# Editing an antibody Fv against YcfA-like protein

The target is YcfA-like protein: MSKLSICDSKTMIKILMLLGFKELRQKGSHKFFINDKGLTTVIPVHNEDLTRGLIRKILKDINITIDEYEKLKKSI

The starting Fv, numbered sequentially along each chain: VH: QVQLVQSGAEVKKPGSSVKVSCKASGGTFNKAIVSWVRQAPGQGLEYLGEVIPRYGETNYNKKFKGRVTITADKSTSTAYMELSSLRSEDTAVYYCAREEIFSRDEGQLDFYWGQGTMVTVSS VL: DVVMTQSPLSLPVTLGQPASISCRSSQSLKDSSGNTYLNWFQQRPGQSPRRLIYKVSNRESGVPDRFSGSGSGTDFTLKISRVEAEDVGVYYCMQVSSDYDTFGQGTKLEIK

Folding the sequences together gives this model.
Amino acid sequence: MSKLSICDSKTMIKILMLLGFKELRQKGSHKFFINDKGLTTVIPVHNEDLTRGLIRKILKDINITIDEYEKLKKSI
Amino acid sequence: QVQLVQSGAEVKKPGSSVKVSCKASGGTFNKAIVSWVRQAPGQGLEYLGEVIPRYGETNYNKKFKGRVTITADKSTSTAYMELSSLRSEDTAVYYCAREEIFSRDEGQLDFYWGQGTMVTVSS
Amino acid sequence: DVVMTQSPLSLPVTLGQPASISCRSSQSLKDSSGNTYLNWFQQRPGQSPRRLIYKVSNRESGVPDRFSGSGSGTDFTLKISRVEAEDVGVYYCMQVSSDYDTFGQGTKLEIK
């Protein structure tokens, strides 16, 4: 069972960009992203690490596995 | 169309708390942000904070640090704002506002405001 | 905090004449992606506010084309090409930042 490693907002945004997501808008401290298939997710715009709970929700939104996430994170 | 209906007016004593509700109908609550903004008599608009019901993510104006709590109940499509340690300066109309966050067509999902809730803090 | 400063604070206008409202921010509102999330709201007497303009220059659905927004960086303007009686009210600019949203003080538009 792959262990979900933590990342910060900047790293998650880079992962989203690699997956073809683009910023849709910002509201308050959160940026909202969408891809060509209409999948959407949210990223806090702070320099702190994302919680594991939020990371799991983001991965579910963008339809990638923990293994795919870990591979993408390593490639950055 | 999205409609936001807020709870009724409240009169509170200094030092107490108030919890204002904002029930959304129409549109998908799970795709929204709900923000809270207040307006003291004769004054301008002041942002308090927001919640993203889909994630439970919040953001707060630091001026109200420790005094404001914003929550959402997805099962009832209702957002809440609780302000504690009330002072006379907190007398204001409190608005909720809802914005669609996951639409490419920003013009189809307008920014909607509730009717406002008057909160009066007096001894 | 990002401070938003509006001018004028009071704007008497003759029916049919143009109106212009300025909004300045204490720091650039352009984010790292090159976007600028500057909104304009209208509050008619006795009513809740409504959004007129988002992202500097985009009109909300149902907002007449006599309203236009412009600007960049720290300087932003709302223009009404021909003021009508229904335009009476208070106008607010609002910025979205990584900290929290802030409003300008408001500009009260009145028919003189």

All structures and binding outcomes here are computed, and only experiments could confirm them.

## 1. What does heavy-chain R54F + light-chain S33N do?

This variant outperforms the start in silico and becomes the current lead. In CDR-H2, heavy-chain 54 trades a salt bridge with target D61 for glancing contact with target K57 and D61. In CDR-L1, light-chain 33 loses its hydrogen bond to target E23. The gain may be indirect, since heavy-chain K31 now pairs with target D61 and hydrogen-bonds to target T40.

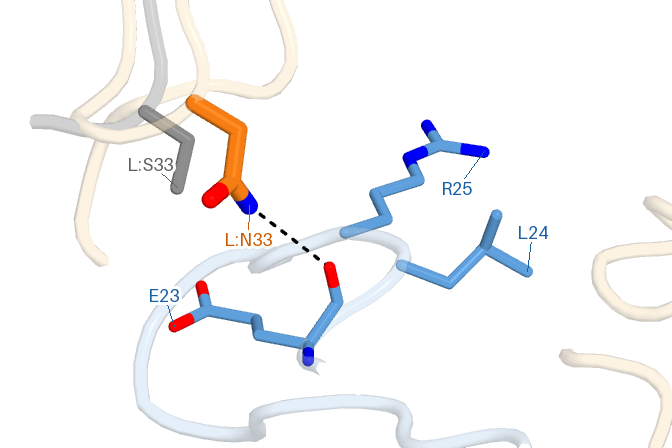
Light-chain S33N near target E23, L24 and R25, with the old binder overlaid on the new pose (old side chain gray, new orange, target blue). Dashes in these pictures mark polar contacts in a single prediction; the description keeps to bonds found in a majority of the models.

## 2. How does heavy-chain N59L + I101F fare?

Predicted affinity decreases. Heavy-chain 59 loses its faint contact with target S29. In CDR-H3, the phenylalanine keeps isoleucine's contacts with target R25 and F32, reaches target K27 and adds a backbone hydrogen bond. However, heavy-chain E99 loses its salt bridge to target R25, which may outweigh those additions.

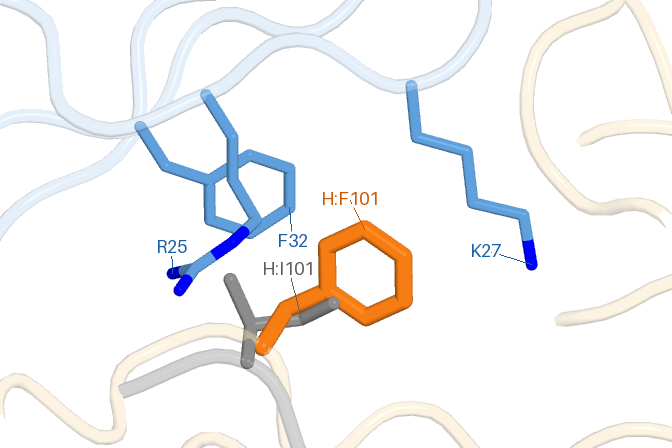
Heavy-chain I101F beside target R25, K27 and F32.

## 3. What happens with heavy-chain E57S?

Computed binding goes down sharply. This CDR-H2 serine still touches and hydrogen-bonds to target H30, but no longer reaches target P44. So small a contact change hardly explains the drop, though glutamate's negative charge may suit this lysine-rich target.

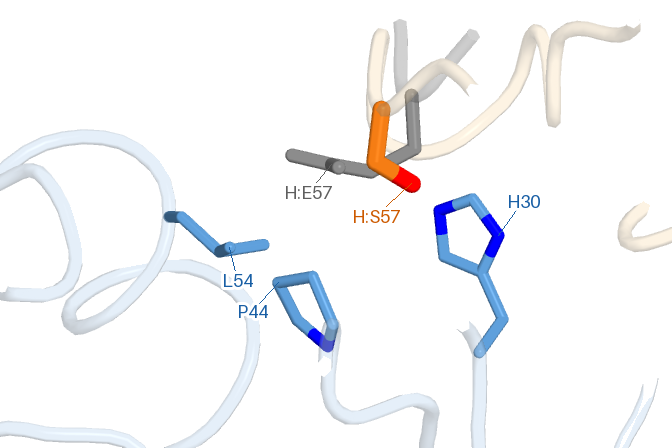
Heavy-chain E57S with target H30, P44 and L54.

## 4. How does heavy-chain I52W + light-chain V96L compare?

It is a poorer predicted binder than the current lead. The CDR-H2 tryptophan touches target H30 as well as F32, while the CDR-L3 leucine replaces packing against target K27 with backbone hydrogen bonds to target R25 and K27. Despite further new bonds nearby, heavy-chain E50 loses its salt bridge to target K27, so the added bulk may disturb charge pairing.

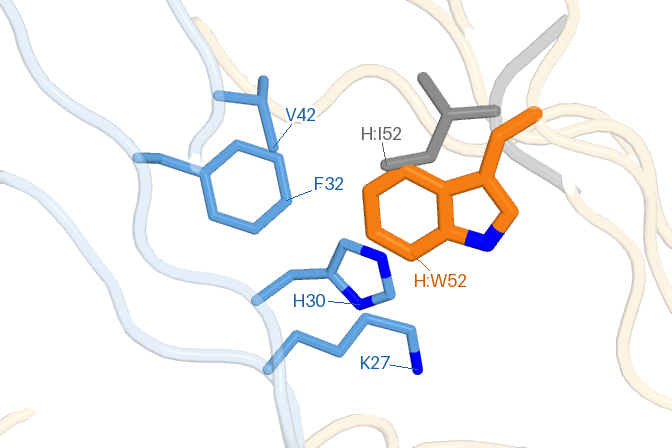
Heavy-chain I52W among target K27, H30, F32 and V42.

## 5. What comes of heavy-chain Y55L + light-chain S98T?

Predicted affinity increases, and both edits are carried forward. In CDR-H2, the tyrosine hydrogen-bonds to K57 and D61 on the target helix. Leucine instead nestles against target H30, V42, P44 and L54, a largely nonpolar patch that plausibly suits it. In CDR-L3, the backbone hydrogen bond of light-chain 98 shifts from target G28 to K27. Either edit could be responsible.

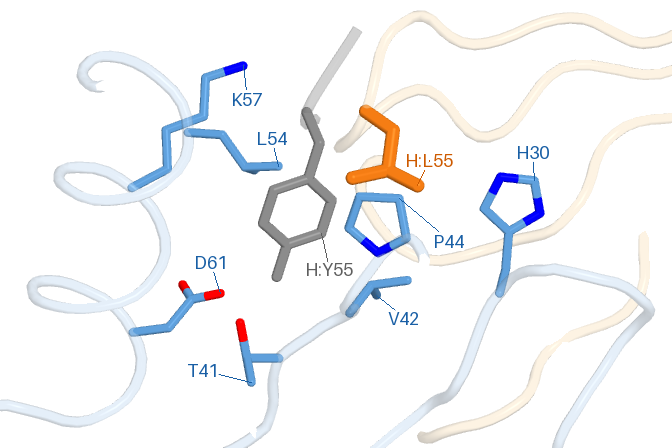
Heavy-chain Y55L with target H30, V42, P44, L54, K57 and D61.

## 6. What is the effect of heavy-chain F54T?

The edit is expected to hurt. In the current lead, this CDR-H2 ring lies across target V42, L54, K57 and D61. Threonine offers only a hydrogen bond to target K57, and heavy-chain K31 loses its hold on target T40. A small polar side chain seems unable to replace the ring's broad surface.

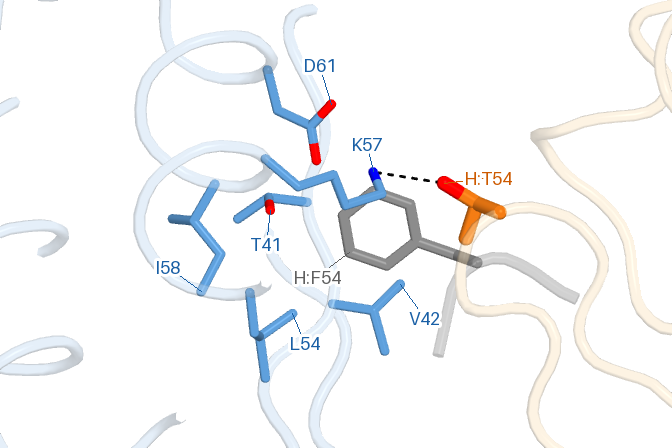
Heavy-chain F54T facing target V42, L54, K57 and D61.

## 7. What does light-chain V96N change?

Computed binding goes up, making this variant the current lead. The CDR-L3 asparagine keeps valine's backbone hydrogen bond to target R25 and also rests against target K27. A compact polar amide may be more comfortable than a hydrocarbon beside these charged residues.

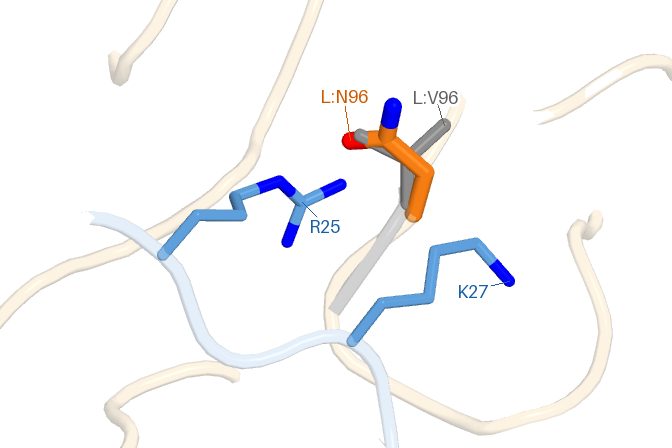
Light-chain V96N next to target R25 and K27.

## 8. How does heavy-chain I33L + light-chain D99G perform?

It underperforms by a wide margin in silico. In CDR-H1, leucine keeps contact with target K27 but loses target F32. In CDR-L3, the aspartate lies against target G28 and hydrogen-bonds to target K27 and S29, whereas glycine only grazes that lysine. Losing this grip, perhaps with added loop flexibility, probably contributes.

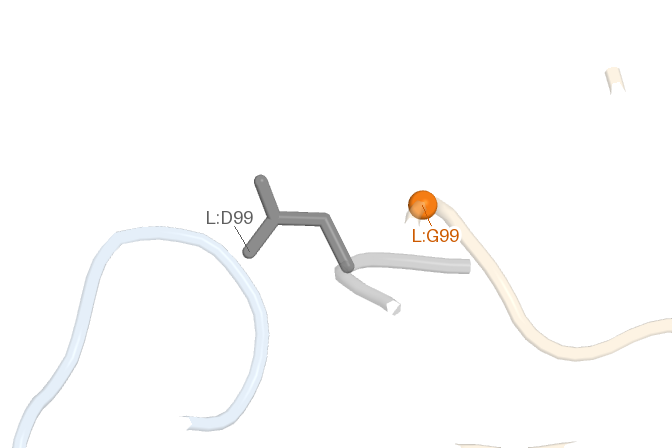
Light-chain D99G, with the old binder overlaid on the new pose and no target residue near enough to draw.

## 9. What about light-chain Y100Q?

Predicted affinity is essentially unchanged, and the current lead stays. Tyrosine and glutamine both merely brush target K27, so this CDR-L3 side chain appears to contribute little.

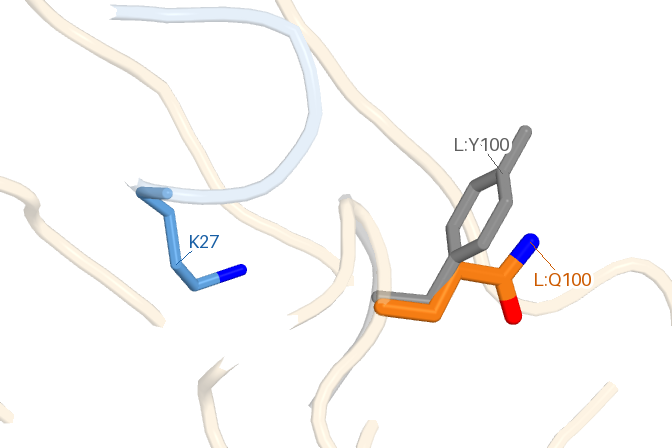
Light-chain Y100Q near target K27.

## 10. Where does heavy-chain F54W + light-chain Y37N land?

It roughly ties the current lead in silico and is not kept. The CDR-H2 tryptophan retains phenylalanine's contacts and extends to target L54 and I58. In CDR-L1, asparagine gives up tyrosine's packing against target R25. A gain and a loss may cancel, or both edits may be neutral.

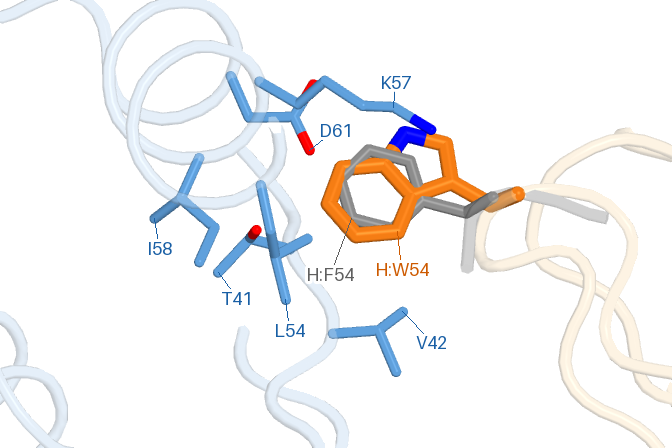
Heavy-chain F54W with target V42, L54, K57, I58 and D61.

## 11. What follows from light-chain Y37M + D101N?

Computed binding holds about level, so neither edit is adopted. Methionine in CDR-L1 leans on target R25 as tyrosine does. In CDR-L3, asparagine turns a salt bridge with target K27 into a hydrogen bond. Each position keeps its partner, which may explain the tolerance.

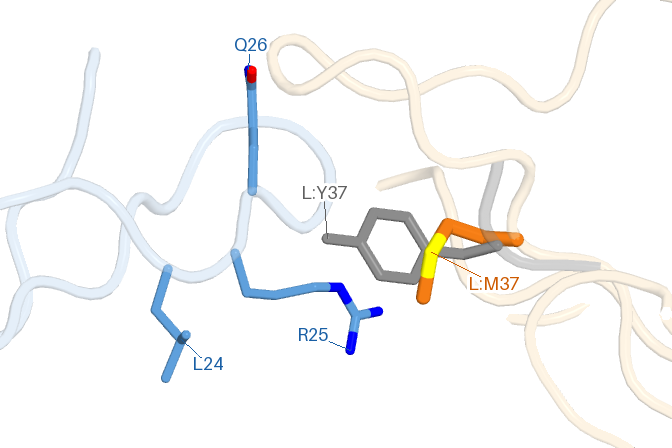
Light-chain Y37M alongside target L24, R25 and Q26.

## 12. How does heavy-chain I52D + F102Y turn out?

This is a much poorer predicted binder. The CDR-H2 aspartate loses isoleucine's close contact with target H30 and brings a charge near nonpolar target V42. The CDR-H3 tyrosine hydrogen-bonds to the backbone of target T41 but leaves target F33 and I34. Both edits add polarity where nonpolar packing may matter more.

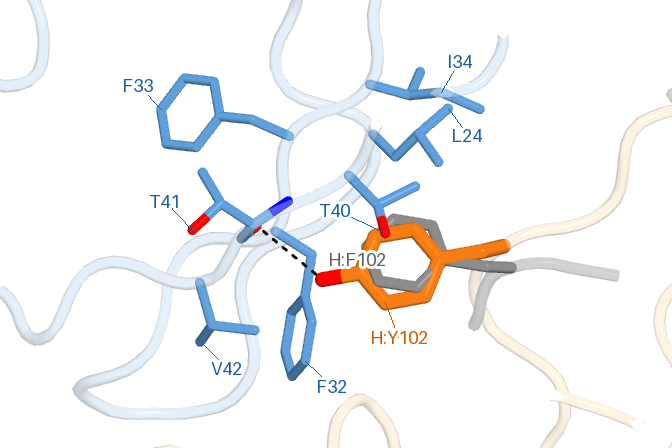
Heavy-chain F102Y among target L24, F32, F33, I34, T40 and T41.

## 13. What does heavy-chain I33L do alone?

Predicted affinity decreases. The CDR-H1 leucine again touches target K27 but misses target F32, suggesting that isoleucine's branching fits better against that ring. The drop is smaller than in variant 8, implying that light-chain D99G adds its own cost there.

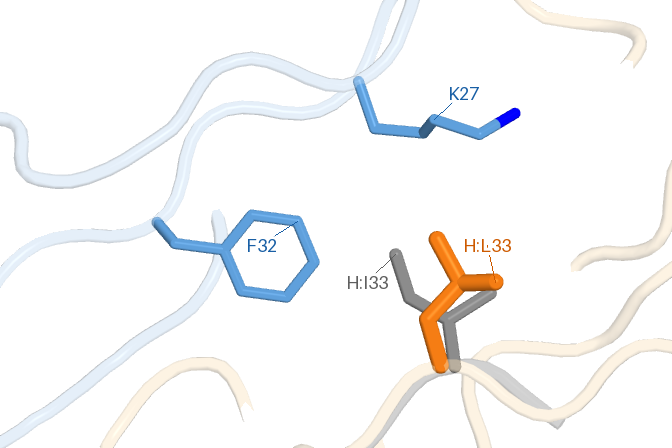
Heavy-chain I33L beside target K27 and F32.

## 14. What results from heavy-chain F54Y + L55Y?

Computed binding goes down steeply. Both CDR-H2 tyrosines hydrogen-bond to target D61, but heavy-chain 54 stops packing against target V42 and K57, and heavy-chain 55 leaves target H30 and P44. The new polar bonds apparently do not repay the lost packing and the cost of taking hydroxyls out of water.

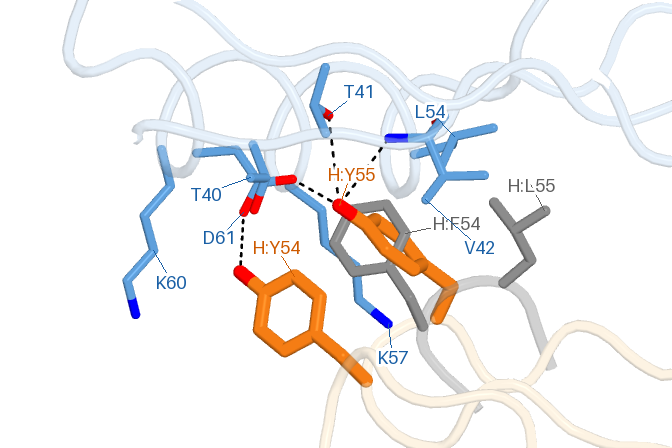
Heavy-chain F54Y + L55Y with target T41, V42, L54, K57 and D61.

## 15. How does heavy-chain F54L + light-chain Y37K fare?

The pair is expected to hurt considerably. The CDR-H2 leucine shifts from target V42 and K57 toward T40 and T41, while heavy-chain K31 loses its bonds to target T40. The CDR-L1 lysine bonds to the backbone of target Q26 instead of lying against target R25. Displacement of heavy-chain K31 and repulsion from that arginine are both plausible causes.

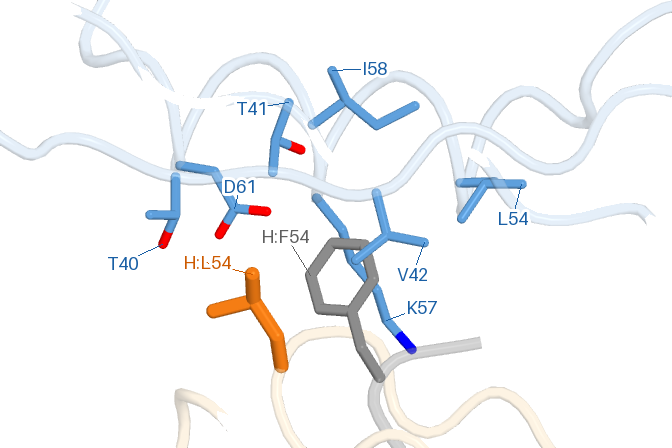
Heavy-chain F54L near target T40, T41, V42, K57 and D61.

## 16. What happens with light-chain Y37D + D101L?

The variant strongly underperforms the current lead in silico. The CDR-L1 aspartate replaces packing against target R25 with a salt bridge, but the CDR-L3 leucine forfeits the one to target K27. Since asparagine at light-chain 101 is tolerated in variant 11, depriving that lysine of a polar partner here may be the main cost, though neither edit is tested alone.

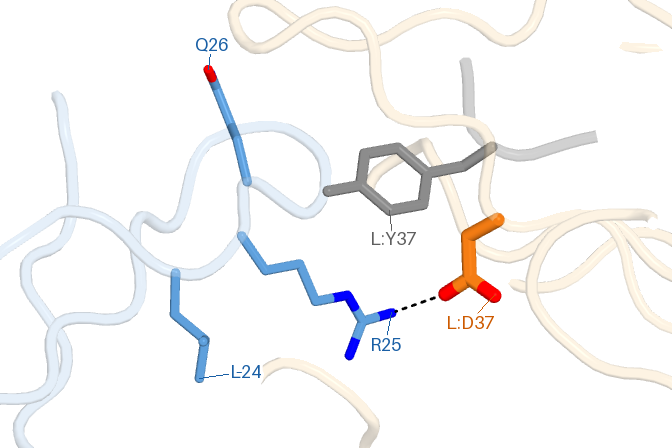
Light-chain Y37D beside target L24, R25 and Q26.

## Which design comes out ahead?

Variant 7 is a far better predicted binder than the start, with a confidently modelled interface. It carries heavy-chain R54F + Y55L and light-chain S33N + V96N + S98T.

Its sequence: VH: QVQLVQSGAEVKKPGSSVKVSCKASGGTFNKAIVSWVRQAPGQGLEYLGEVIPFLGETNYNKKFKGRVTITADKSTSTAYMELSSLRSEDTAVYYCAREEIFSRDEGQLDFYWGQGTMVTVSS VL: DVVMTQSPLSLPVTLGQPASISCRSSQSLKDSNGNTYLNWFQQRPGQSPRRLIYKVSNRESGVPDRFSGSGSGTDFTLKISRVEAEDVGVYYCMQNSTDYDTFGQGTKLEIK

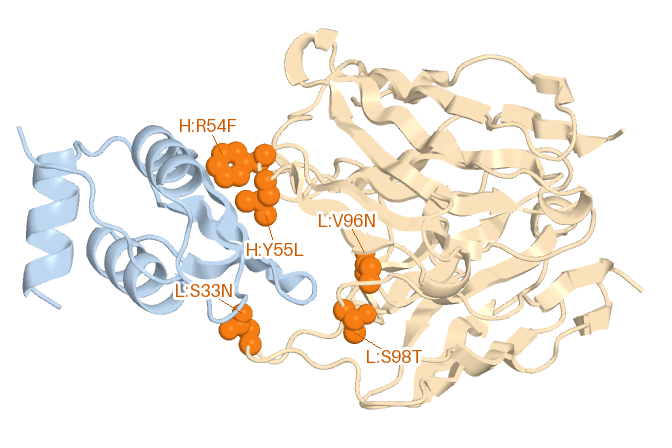
The final complex, with the target pale blue, the binder pale orange and side chains that differ from the start as orange spheres.

## What does this target want from a binder?

The predictions favor nonpolar heavy-chain contacts on the target's strands and helix: a large ring at heavy-chain 54 (phenylalanine, or possibly tryptophan), heavy-chain L55 against target V42 and P44, heavy-chain I52 by target H30, and heavy-chain I33, I101 and F102 around target F32.

They also favor polar partners around that core. Heavy-chain E57 bonds to target H30 and H46, heavy-chain E99 to target R25, and heavy-chain K31 to target T40 and D61. Heavy-chain E50 and light-chain N96 and D101 surround target K27, while light-chain D99 holds the adjoining loop.

The single edits to avoid are heavy-chain E57S, F54T and I33L. Less directly, paired edits argue against adding hydroxyls or charge to the nonpolar core, enlarging heavy-chain 52 or 101, charging light-chain 37, and removing the polar side chain of light-chain 99 or 101. In these models, a new hydrogen bond often fails to make up for lost packing or a broken salt bridge.